# Substitutions in a minibinder against a bacterial DUF1398 domain-containing protein

Target sequence: MNNEQEAAMRECAAGSLTGTLTFPEIIGRLASQGVERYHADYSRQETTYYLANGESLVVPVPHPDHETAVPFSTAEVEAAVRQSQRNEHSYLDFVRKTMAAGCVGYFVQITGRQVQYFGRNGEVHVERFPS

Starting binder sequence: DPEELFEKFYEAKKKGKSPSDIIELLKAILKVLAEAIEKGGGSGKAYRYIAYLEMFAYSIQSYFKNNKDKLSKDDRAKVKKLLSSVYDELDKNR

A model of the two together, with the target as the first chain:
């Protein structure tokens, strides 16, 4: 993993948190650097970026401590995703709302062109990239 | 509260606030984070606020890179000084 790859990962994490980069910008930059997928872990307050060769980088991404609901609500996760797509709330709002919907984190599958949102009991809500 | 100031930064960016207004907000965020880190000294809360400071550093870098054509010479100097202050604060907590 070279310095340019690491810088892109750290810059994308910060840009997501602060709203200074859009999701398409993040995906484009990470894809151009060979990032295959990344995982936001709400419990660890970390995002892990994975290269196709198996190398990875963990970036701390803080958020306030919130309770994660026991039941997983696909409808509430979807509503929060739509608010993000419409630029109606911040990333910290998104984290709070998805935790309240029972979400523990998500995988962005750059190569796979989808986002997988996970619940506490293995529930999964999938949001596919536009064709 | 540092999280509240990040929300204000998000709103300011969304509203298209001037570079000068954005720089002043970033200065306020640094002050709040520095105070929160000092109060939390050595605790788990301090770790979280240090992580916010690192994200803040990368966000300032991104802002400068993405807005350099819109920044006056004076504003560019302010951004560089602000970034230097952020790194100084990070060094105190290593």
């Amino acid at each position: 993993m070279n310095n340019e790859q690491e810088a892109a990962m750290r810059e994308c994490a910060a840009g997501s948190l602060t709203g200074t980069l859009t999701f398409p910008e993040i995906i484009g930059r990470l894809a151009s650097q060979g990032v295959e997928r990344y995982h936001a872990d709400y419990s660890r307050q970390e995002t892990t970026y994975y290269l196709a060769n198996g190398e990875s980088l963990v970036v701390p991404v803080p958020h306030p401590d919130h309770e994660t609901a026991v039941p997983f609500s696909t409808a509430e996760v979807e509503a929060a995703v739509r608010q993000s797509q419409r630029n109606e709330h911040s990333y910290l709002d998104f984290v709070r709302k998805t935790m309240a919907a029972g979400c523990v984190g998500y995988f962005v599958q750059i190569t796979g062109r989808q986002v997988q949102y996970f619940g506490r009991n293995g529930e999964v809500h999938v949001e596919r990239f536009p064709s | 509260d540092p999280e509240e100031l990040f929300e204000k930064f998000y709103e300011a960016k969304k509203k298209g606030k001037s570079p000068s207004d954005i720089i002043e907000l970033l200065k306020a965020i640094l002050k709040v984070l520095a105070e929160a880190i000092e109060k939390g000294g050595g605790s788990g809360k301090a770790y979280r606020y240090i992580a916010y400071l690192e994200m803040f550093a990368y966000s300032i870098q991104s802002y400068f890179k993405n807005n350099k054509d819109k920044l006056s010479k004076d504003d560019r100097a302010k951004v560089k000084k602000l970034l230097s202050s952020v790194y100084d604060e990070l060094d105190k907590n290593r």

All structures and binding effects here are model predictions, and experiments might show something different.

## Trial 1: Ser59Pro

Binder Ser59, in helix 3, hydrogen-bonds to and rests against target Thr18. Is Ser59Pro deleterious to binding, compared with the reference (the best design so far, initially the starting binder)?

Result: Yes, it is predicted to be deleterious. Proline still touches Thr18, and minor contacts appear elsewhere, but the hydrogen bond disappears. That loss, and proline's tendency to distort helices, are plausible causes.

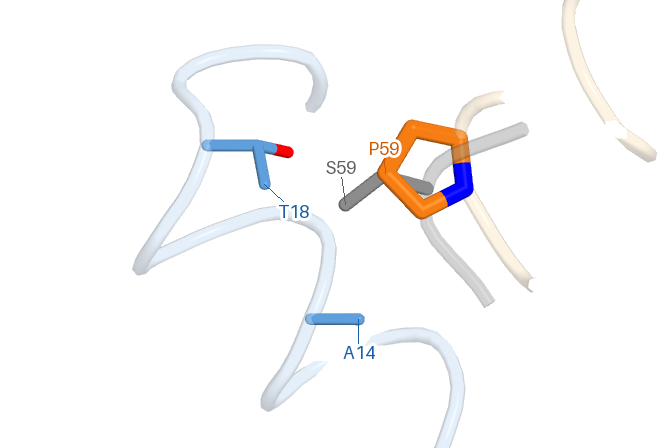
Ser59Pro near target Ala14 and Thr18, with the old side chain gray, the new one orange and target residues blue. Throughout, dashed lines are the polar contacts of just the one model drawn; the description keeps to bonds found in a majority of the models.

## Trial 2: Tyr52Phe

Binder Tyr52, in helix 3, lies against target Leu17 and Pro62. How would Tyr52Phe change engagement?

Result: It weakens predicted engagement. Phenylalanine keeps both partners, so the contacts do not explain why losing the hydroxyl matters.

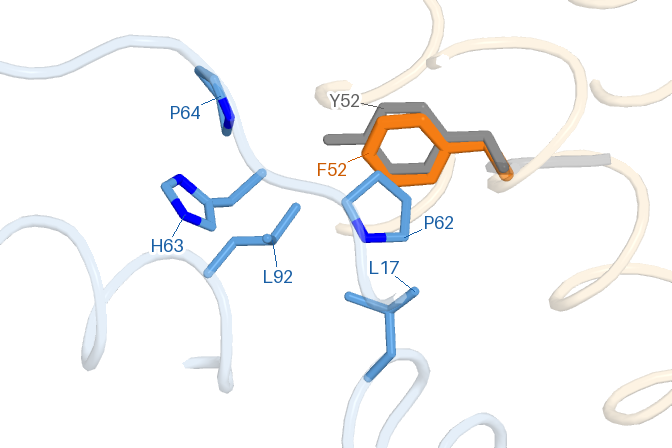
Tyr52Phe beside target Leu17 and Pro62.

## Trial 3: Phe9Leu

Binder Phe9, in helix 1, touches target Thr18 and Thr20. What would you predict for complex formation with Phe9Leu?

Result: It is predicted to be essentially unaffected, and the reference stays. Leucine makes no lasting target contact, suggesting that the ring contributes little.

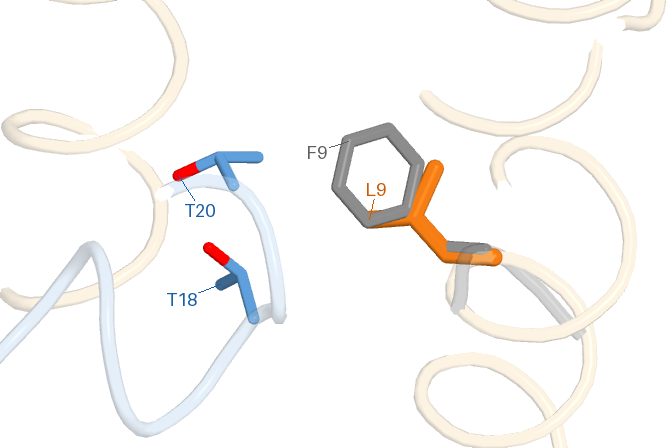
Phe9Leu beside target Thr18 and Thr20.

## Trial 4: Tyr10Leu

Binder Tyr10, in helix 1, hydrogen-bonds to target Asn87 and the backbones of Asn87 and His89, and leans on His89 and Ser90. Does Tyr10Leu sacrifice binding strength?

Result: Yes, predicted strength is sacrificed. Leucine settles against target Thr18 and Gly19 instead, and binder Lys14 loses its bond to Asn87. Leucine is probably too short to reach that loop.

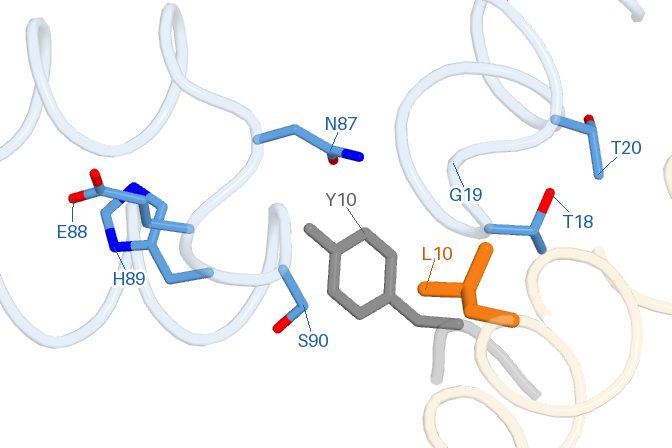
Tyr10Leu with target Thr18, Gly19 and the Asn87–Ser90 loop.

## Trial 5: Tyr10Asn

Tyr10Asn puts a small amide in place of the same loop-contacting ring. Does binding go up, down or stay flat?

Result: Predicted binding goes sharply down, and no reliable complex emerges. Asparagine can hydrogen-bond, but apparently polarity cannot make up for lost reach.

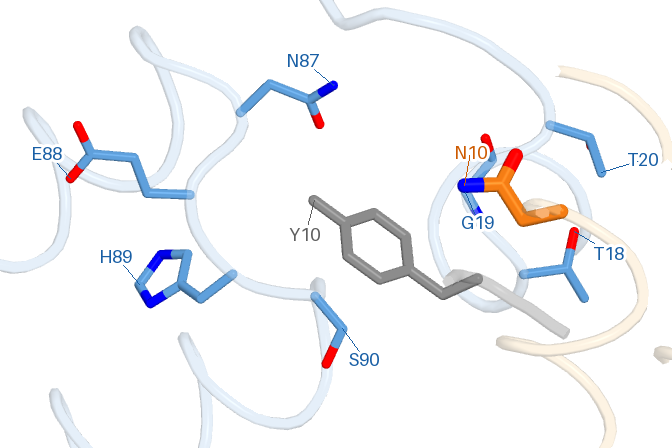
Tyr10Asn with target Thr18 and the Asn87–Ser90 loop.

## Trial 6: Phe6Trp + Tyr58Gly

Binder Phe6 (helix 1) contacts target Thr18, while binder Tyr58 (helix 3) contacts target Arg10. Does Phe6Trp + Tyr58Gly affect binding?

Result: It seems to: predicted binding weakens greatly, leaving the binder's placement uncertain. Tryptophan may crowd the interface, while glycine removes a ring and may loosen the helix. Their effects cannot be separated.

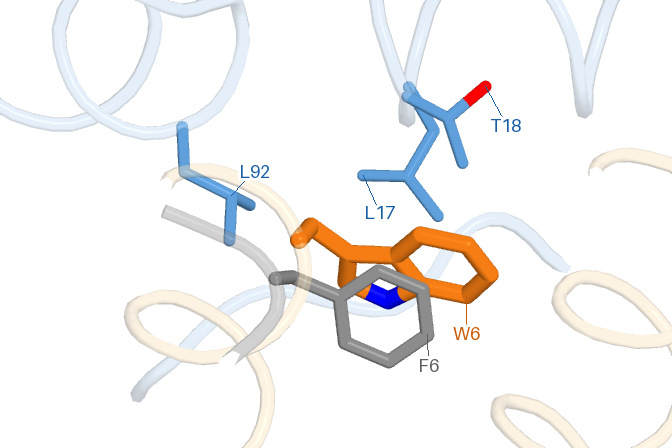
Phe6Trp, superimposed on the reference pose, near target Leu17, Thr18 and Leu92.

## Trial 7: Arg48Gln

Binder Arg48, in helix 3, only grazes target Gln45 and the Pro62–Asp65 loop. Is Arg48Gln deleterious?

Result: No, it is predicted to be neutral, and the reference stays. Glutamine hydrogen-bonds to target Gln45 and the His63 backbone. Binder Glu3 and Tyr52 lose contact with target Leu92 and Leu17, respectively, perhaps cancelling the gain.

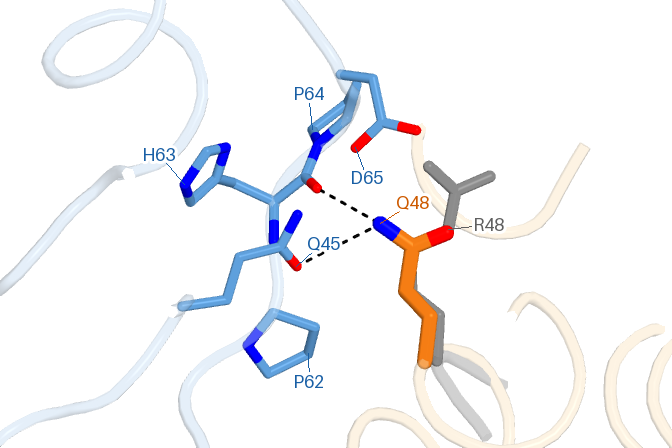
Arg48Gln beside target Gln45 and the Pro62–Asp65 loop.

## Trial 8: Ala51Phe + Ser62Asn

In binder helix 3, Ala51 sits against target Pro62, and Ser62 brushes target Thr20. How would Ala51Phe + Ser62Asn change engagement?

Result: Predicted engagement weakens greatly, with no dependable binding arrangement. A ring may not fit where a methyl group sat, though the asparagine could also be responsible.

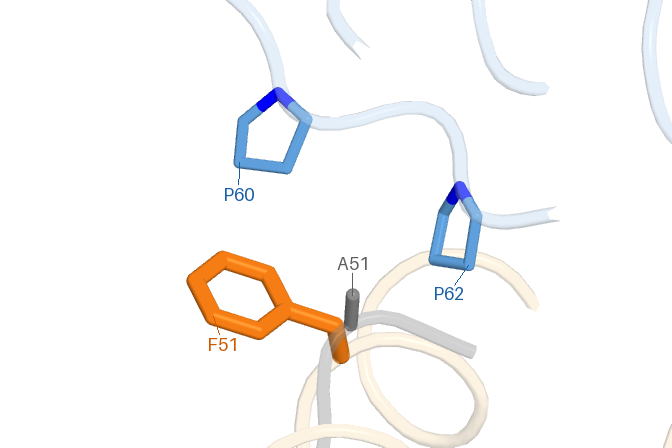
Ala51Phe near target Pro60 and Pro62.

## Trial 9: Lys13Asp

Binder Lys13, in helix 1, rests on target Thr20. What does Lys13Asp do to complex formation?

Result: It is predicted to be strongly disfavored, and no convincing complex forms. Aspartate reverses the charge and lacks lysine's long hydrocarbon stem; either difference could matter.

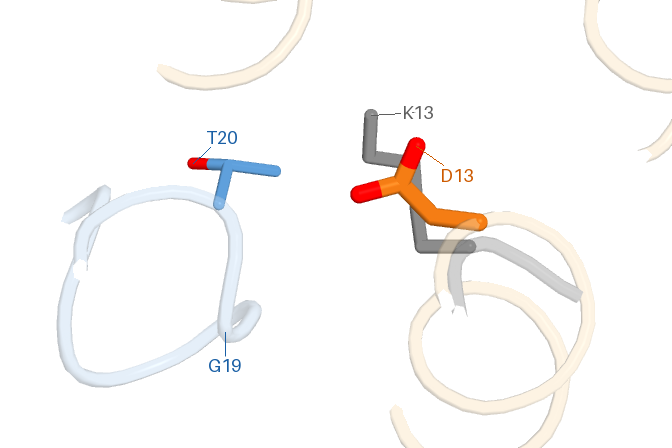
Lys13Asp beside target Gly19 and Thr20.

## Trial 10: Arg48Lys + Asn66Lys

In binder helix 3, Arg48 skims the target's Pro62–Asp65 loop, and Asn66 hardly reaches target Arg29. Does Arg48Lys + Asn66Lys sacrifice strength?

Result: No, predicted strength improves greatly, and this becomes the reference. Lys48 touches target Pro62, hydrogen-bonds to the His63 backbone and forms a salt bridge with Asp65. Lys66 bonds to the target's Thr20 backbone and pairs with Glu25. Binder Lys13 and Ser59 gain hydrogen bonds to the backbones of target Thr18 and Ala14, respectively. Charge pairing at both ends of this stretch of helix probably helps, but neither substitution can take the credit alone.

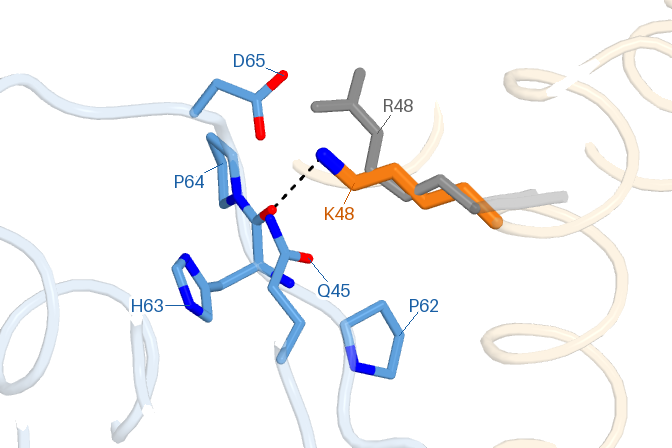
Arg48Lys beside target Pro62, His63 and Asp65.

## Trial 11: Met55Thr

Binder Met55, in helix 3, nestles against Ala13, Ala14 and Leu17 of a target helix. With Met55Thr, is binding up, down or flat?

Result: Sharply down, by prediction. Threonine keeps Ala14 and Leu17 but misses Ala13, and binder Lys13 and Tyr63 lose their respective links to target Thr18 and Thr20. A short, polar side chain probably fills this nonpolar patch poorly.

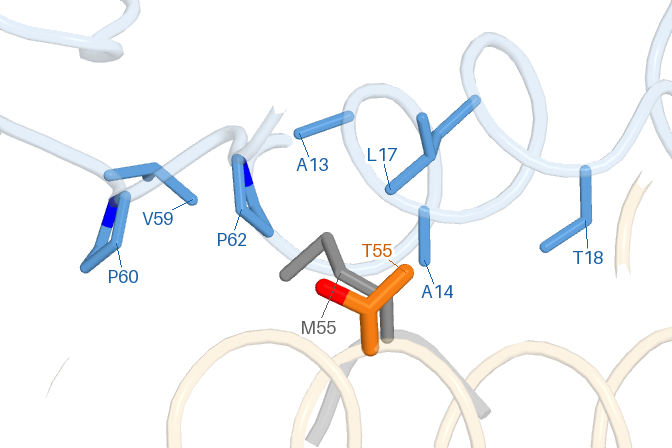
Met55Thr facing target Ala13, Ala14 and Leu17.

## Trial 12: Met55His + Ser59Arg

Binder Met55 covers that same patch, while binder Ser59 hydrogen-bonds to target Thr18 and the Ala14 backbone. Does Met55His + Ser59Arg affect binding?

Result: It seems to: predicted binding weakens severely, without a trustworthy pose. Histidine is more polar and rigid than methionine, and arginine may overfill serine's space. Either could be the cause.

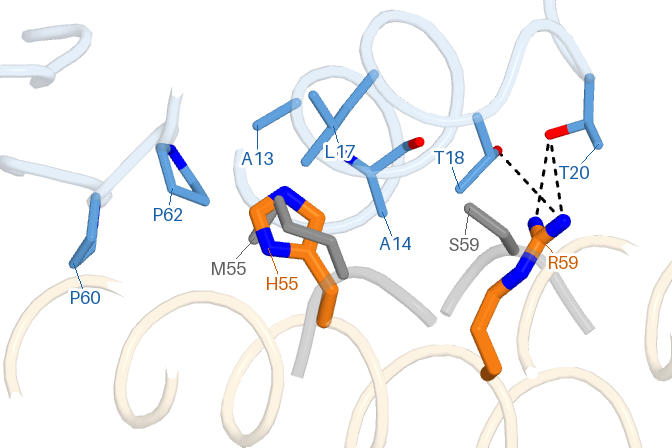
Met55His + Ser59Arg near target Ala14, Leu17 and Thr18.

## Trial 13: Lys66Asp

Binder Lys66 pairs with target Glu25 and bonds to the Thr20 backbone. Is Lys66Asp deleterious?

Result: Yes, the prediction is that it is. Aspartate trades both interactions for a salt bridge with target Arg29, which binder Lys65 now approaches with a like charge. Binder Lys13 and Tyr63 also lose contacts. Pairing with Glu25 appears to suit this site better.

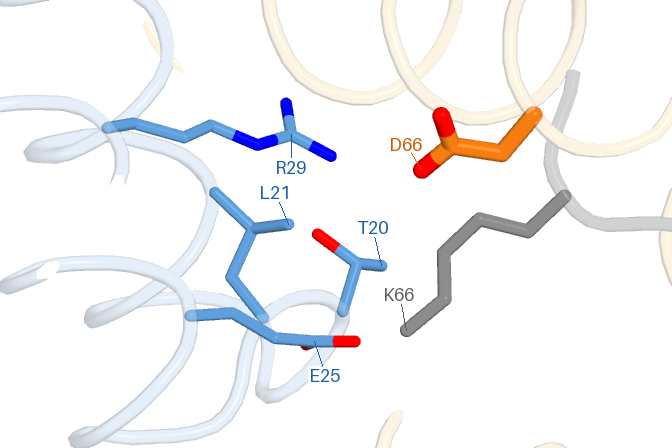
Lys66Asp near target Thr20, Glu25 and Arg29.

## Trial 14: Tyr10Phe

Binder Tyr10 still meets the target's Asn87–Ser90 loop through its ring and hydrogen bonds. How would Tyr10Phe change engagement?

Result: Predicted engagement is about unchanged, and the reference stays. Phenylalanine loses the hydrogen bonds but lies against Asn87, His89 and Ser90. Reaching the loop seems more important than having the hydroxyl.

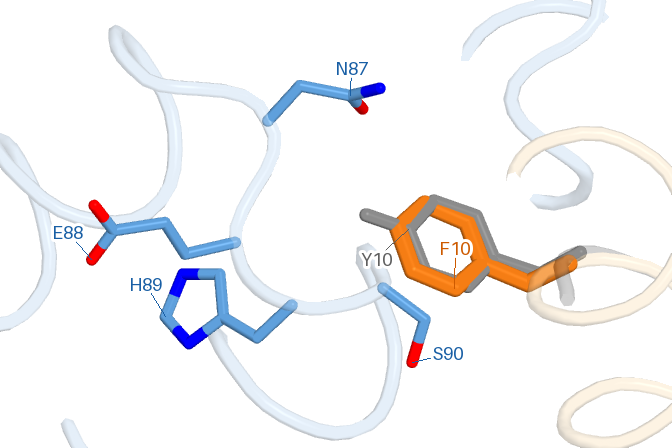
Tyr10Phe beside target Asn87, His89 and Ser90.

## Trial 15: Tyr52Lys

Binder Tyr52 sits against target Leu17 and Pro62. What would you predict for complex formation with Tyr52Lys?

Result: It is predicted to be strongly disfavored, with no well-defined complex. A charged, flexible chain is probably a poor match for these nonpolar neighbors.

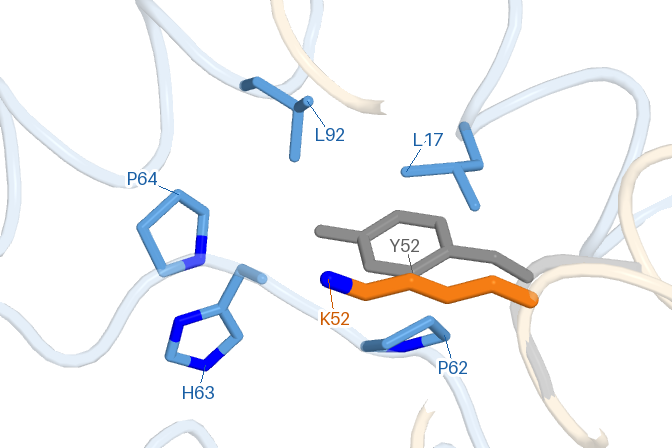
Tyr52Lys, superimposed on the reference pose, near target Leu17 and Pro62.

## Trial 16: Pro2Val

Binder Pro2, at the start of helix 1, has no persistent target contact. Does Pro2Val sacrifice strength?

Result: No, predicted strength improves, and this becomes the reference. Valine has no persistent contact here either, so the contacts leave the gain unexplained.

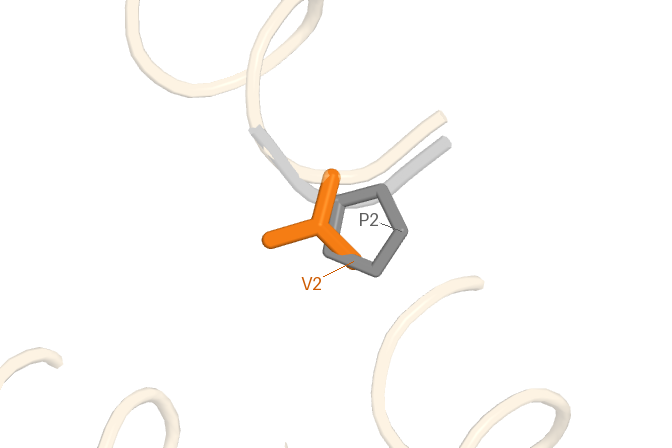
Pro2Val, with no target residue near enough to draw.

## Trial 17: Tyr10Arg

Binder Tyr10 retains its hydrogen bonds and packing at the target's Asn87–Ser90 loop. Up, down or flat for Tyr10Arg?

Result: Predicted binding goes up, making this the reference. Arginine bonds to the Asn87 backbone and lies along Glu88, His89 and Ser90. Binder Glu3 gains a hydrogen bond to target His66 and a salt bridge with Arg96, although binder Glu7, Tyr52 and Met55 each lose a contact. Arginine's length probably preserves the reach, while the new Glu3 interactions may add to the gain.

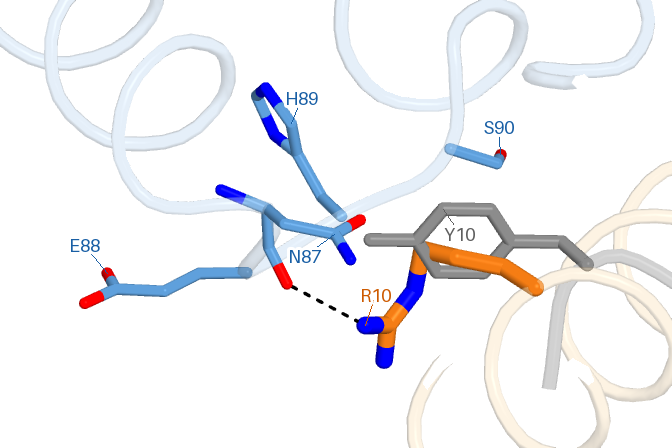
Tyr10Arg beside the target's Asn87–Ser90 loop.

## Trial 18: Lys14Arg

Binder Lys14, in helix 1, hydrogen-bonds to the backbone of target Asn87. Does Lys14Arg affect binding?

Result: It seems to: predicted binding weakens greatly. Arginine only brushes Asn87, and binder Arg10 loses contact with target Glu88. Despite the unchanged charge, the bulkier tip apparently cannot reproduce lysine's bond.

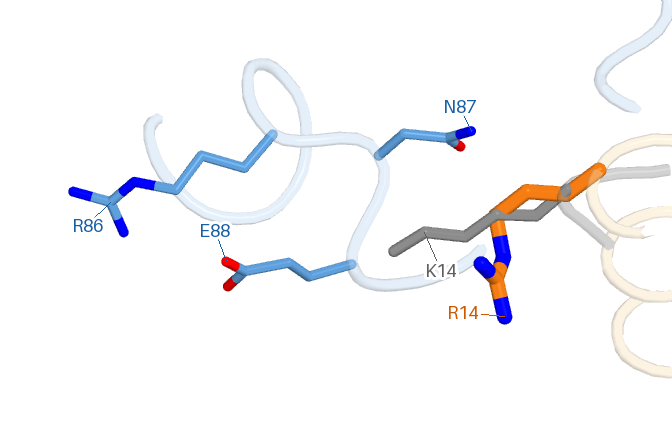
Lys14Arg beside target Arg86, Asn87 and Glu88.

## What the predictions favor

The best design is Pro2Val + Tyr10Arg + Arg48Lys + Asn66Lys, confidently modelled and predicted to bind far better than the start.

Final sequence: DVEELFEKFREAKKKGKSPSDIIELLKAILKVLAEAIEKGGGSGKAYKYIAYLEMFAYSIQSYFKKNKDKLSKDDRAKVKKLLSSVYDELDKNR

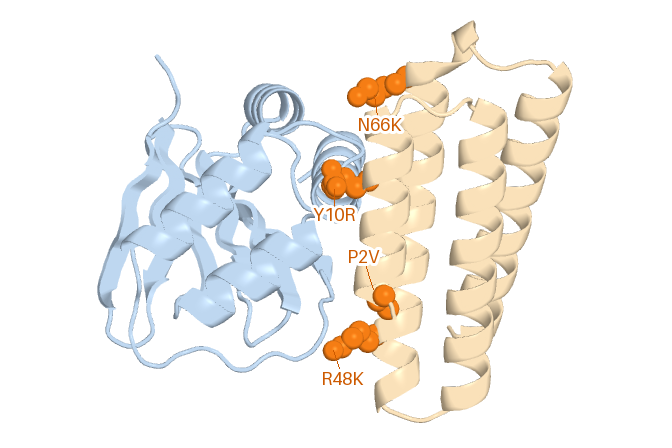
The final complex, with the target pale blue, the binder pale orange and substituted side chains as orange spheres.

In binder helix 1, the predictions favor a long side chain at 10, best arginine among those tried, to reach the target's Asn87–Ser90 loop. They favor lysines at 13 and 14, which bond to the backbones of target Thr18 and Asn87. Valine is preferred at 2 and touches target Leu92 in the final model, while position 9 tolerates leucine.

In helix 3, they favor tyrosine at 52 against target Pro62, methionine at 55 against Ala14 and Leu17, and a small hydrogen-bonding serine at 59 beside Thr18. Lysines at 48 and 66, introduced together, complement target Asp65 and Glu25.

They disfavor shorter side chains at binder position 10, aspartate at 13 or 66, arginine at 14, phenylalanine or lysine at 52, threonine at 55 and proline at 59. Binder Phe6, Ala51, Tyr58 and Ser62 were changed only in pairs that fared poorly, so keeping them is the cautious choice.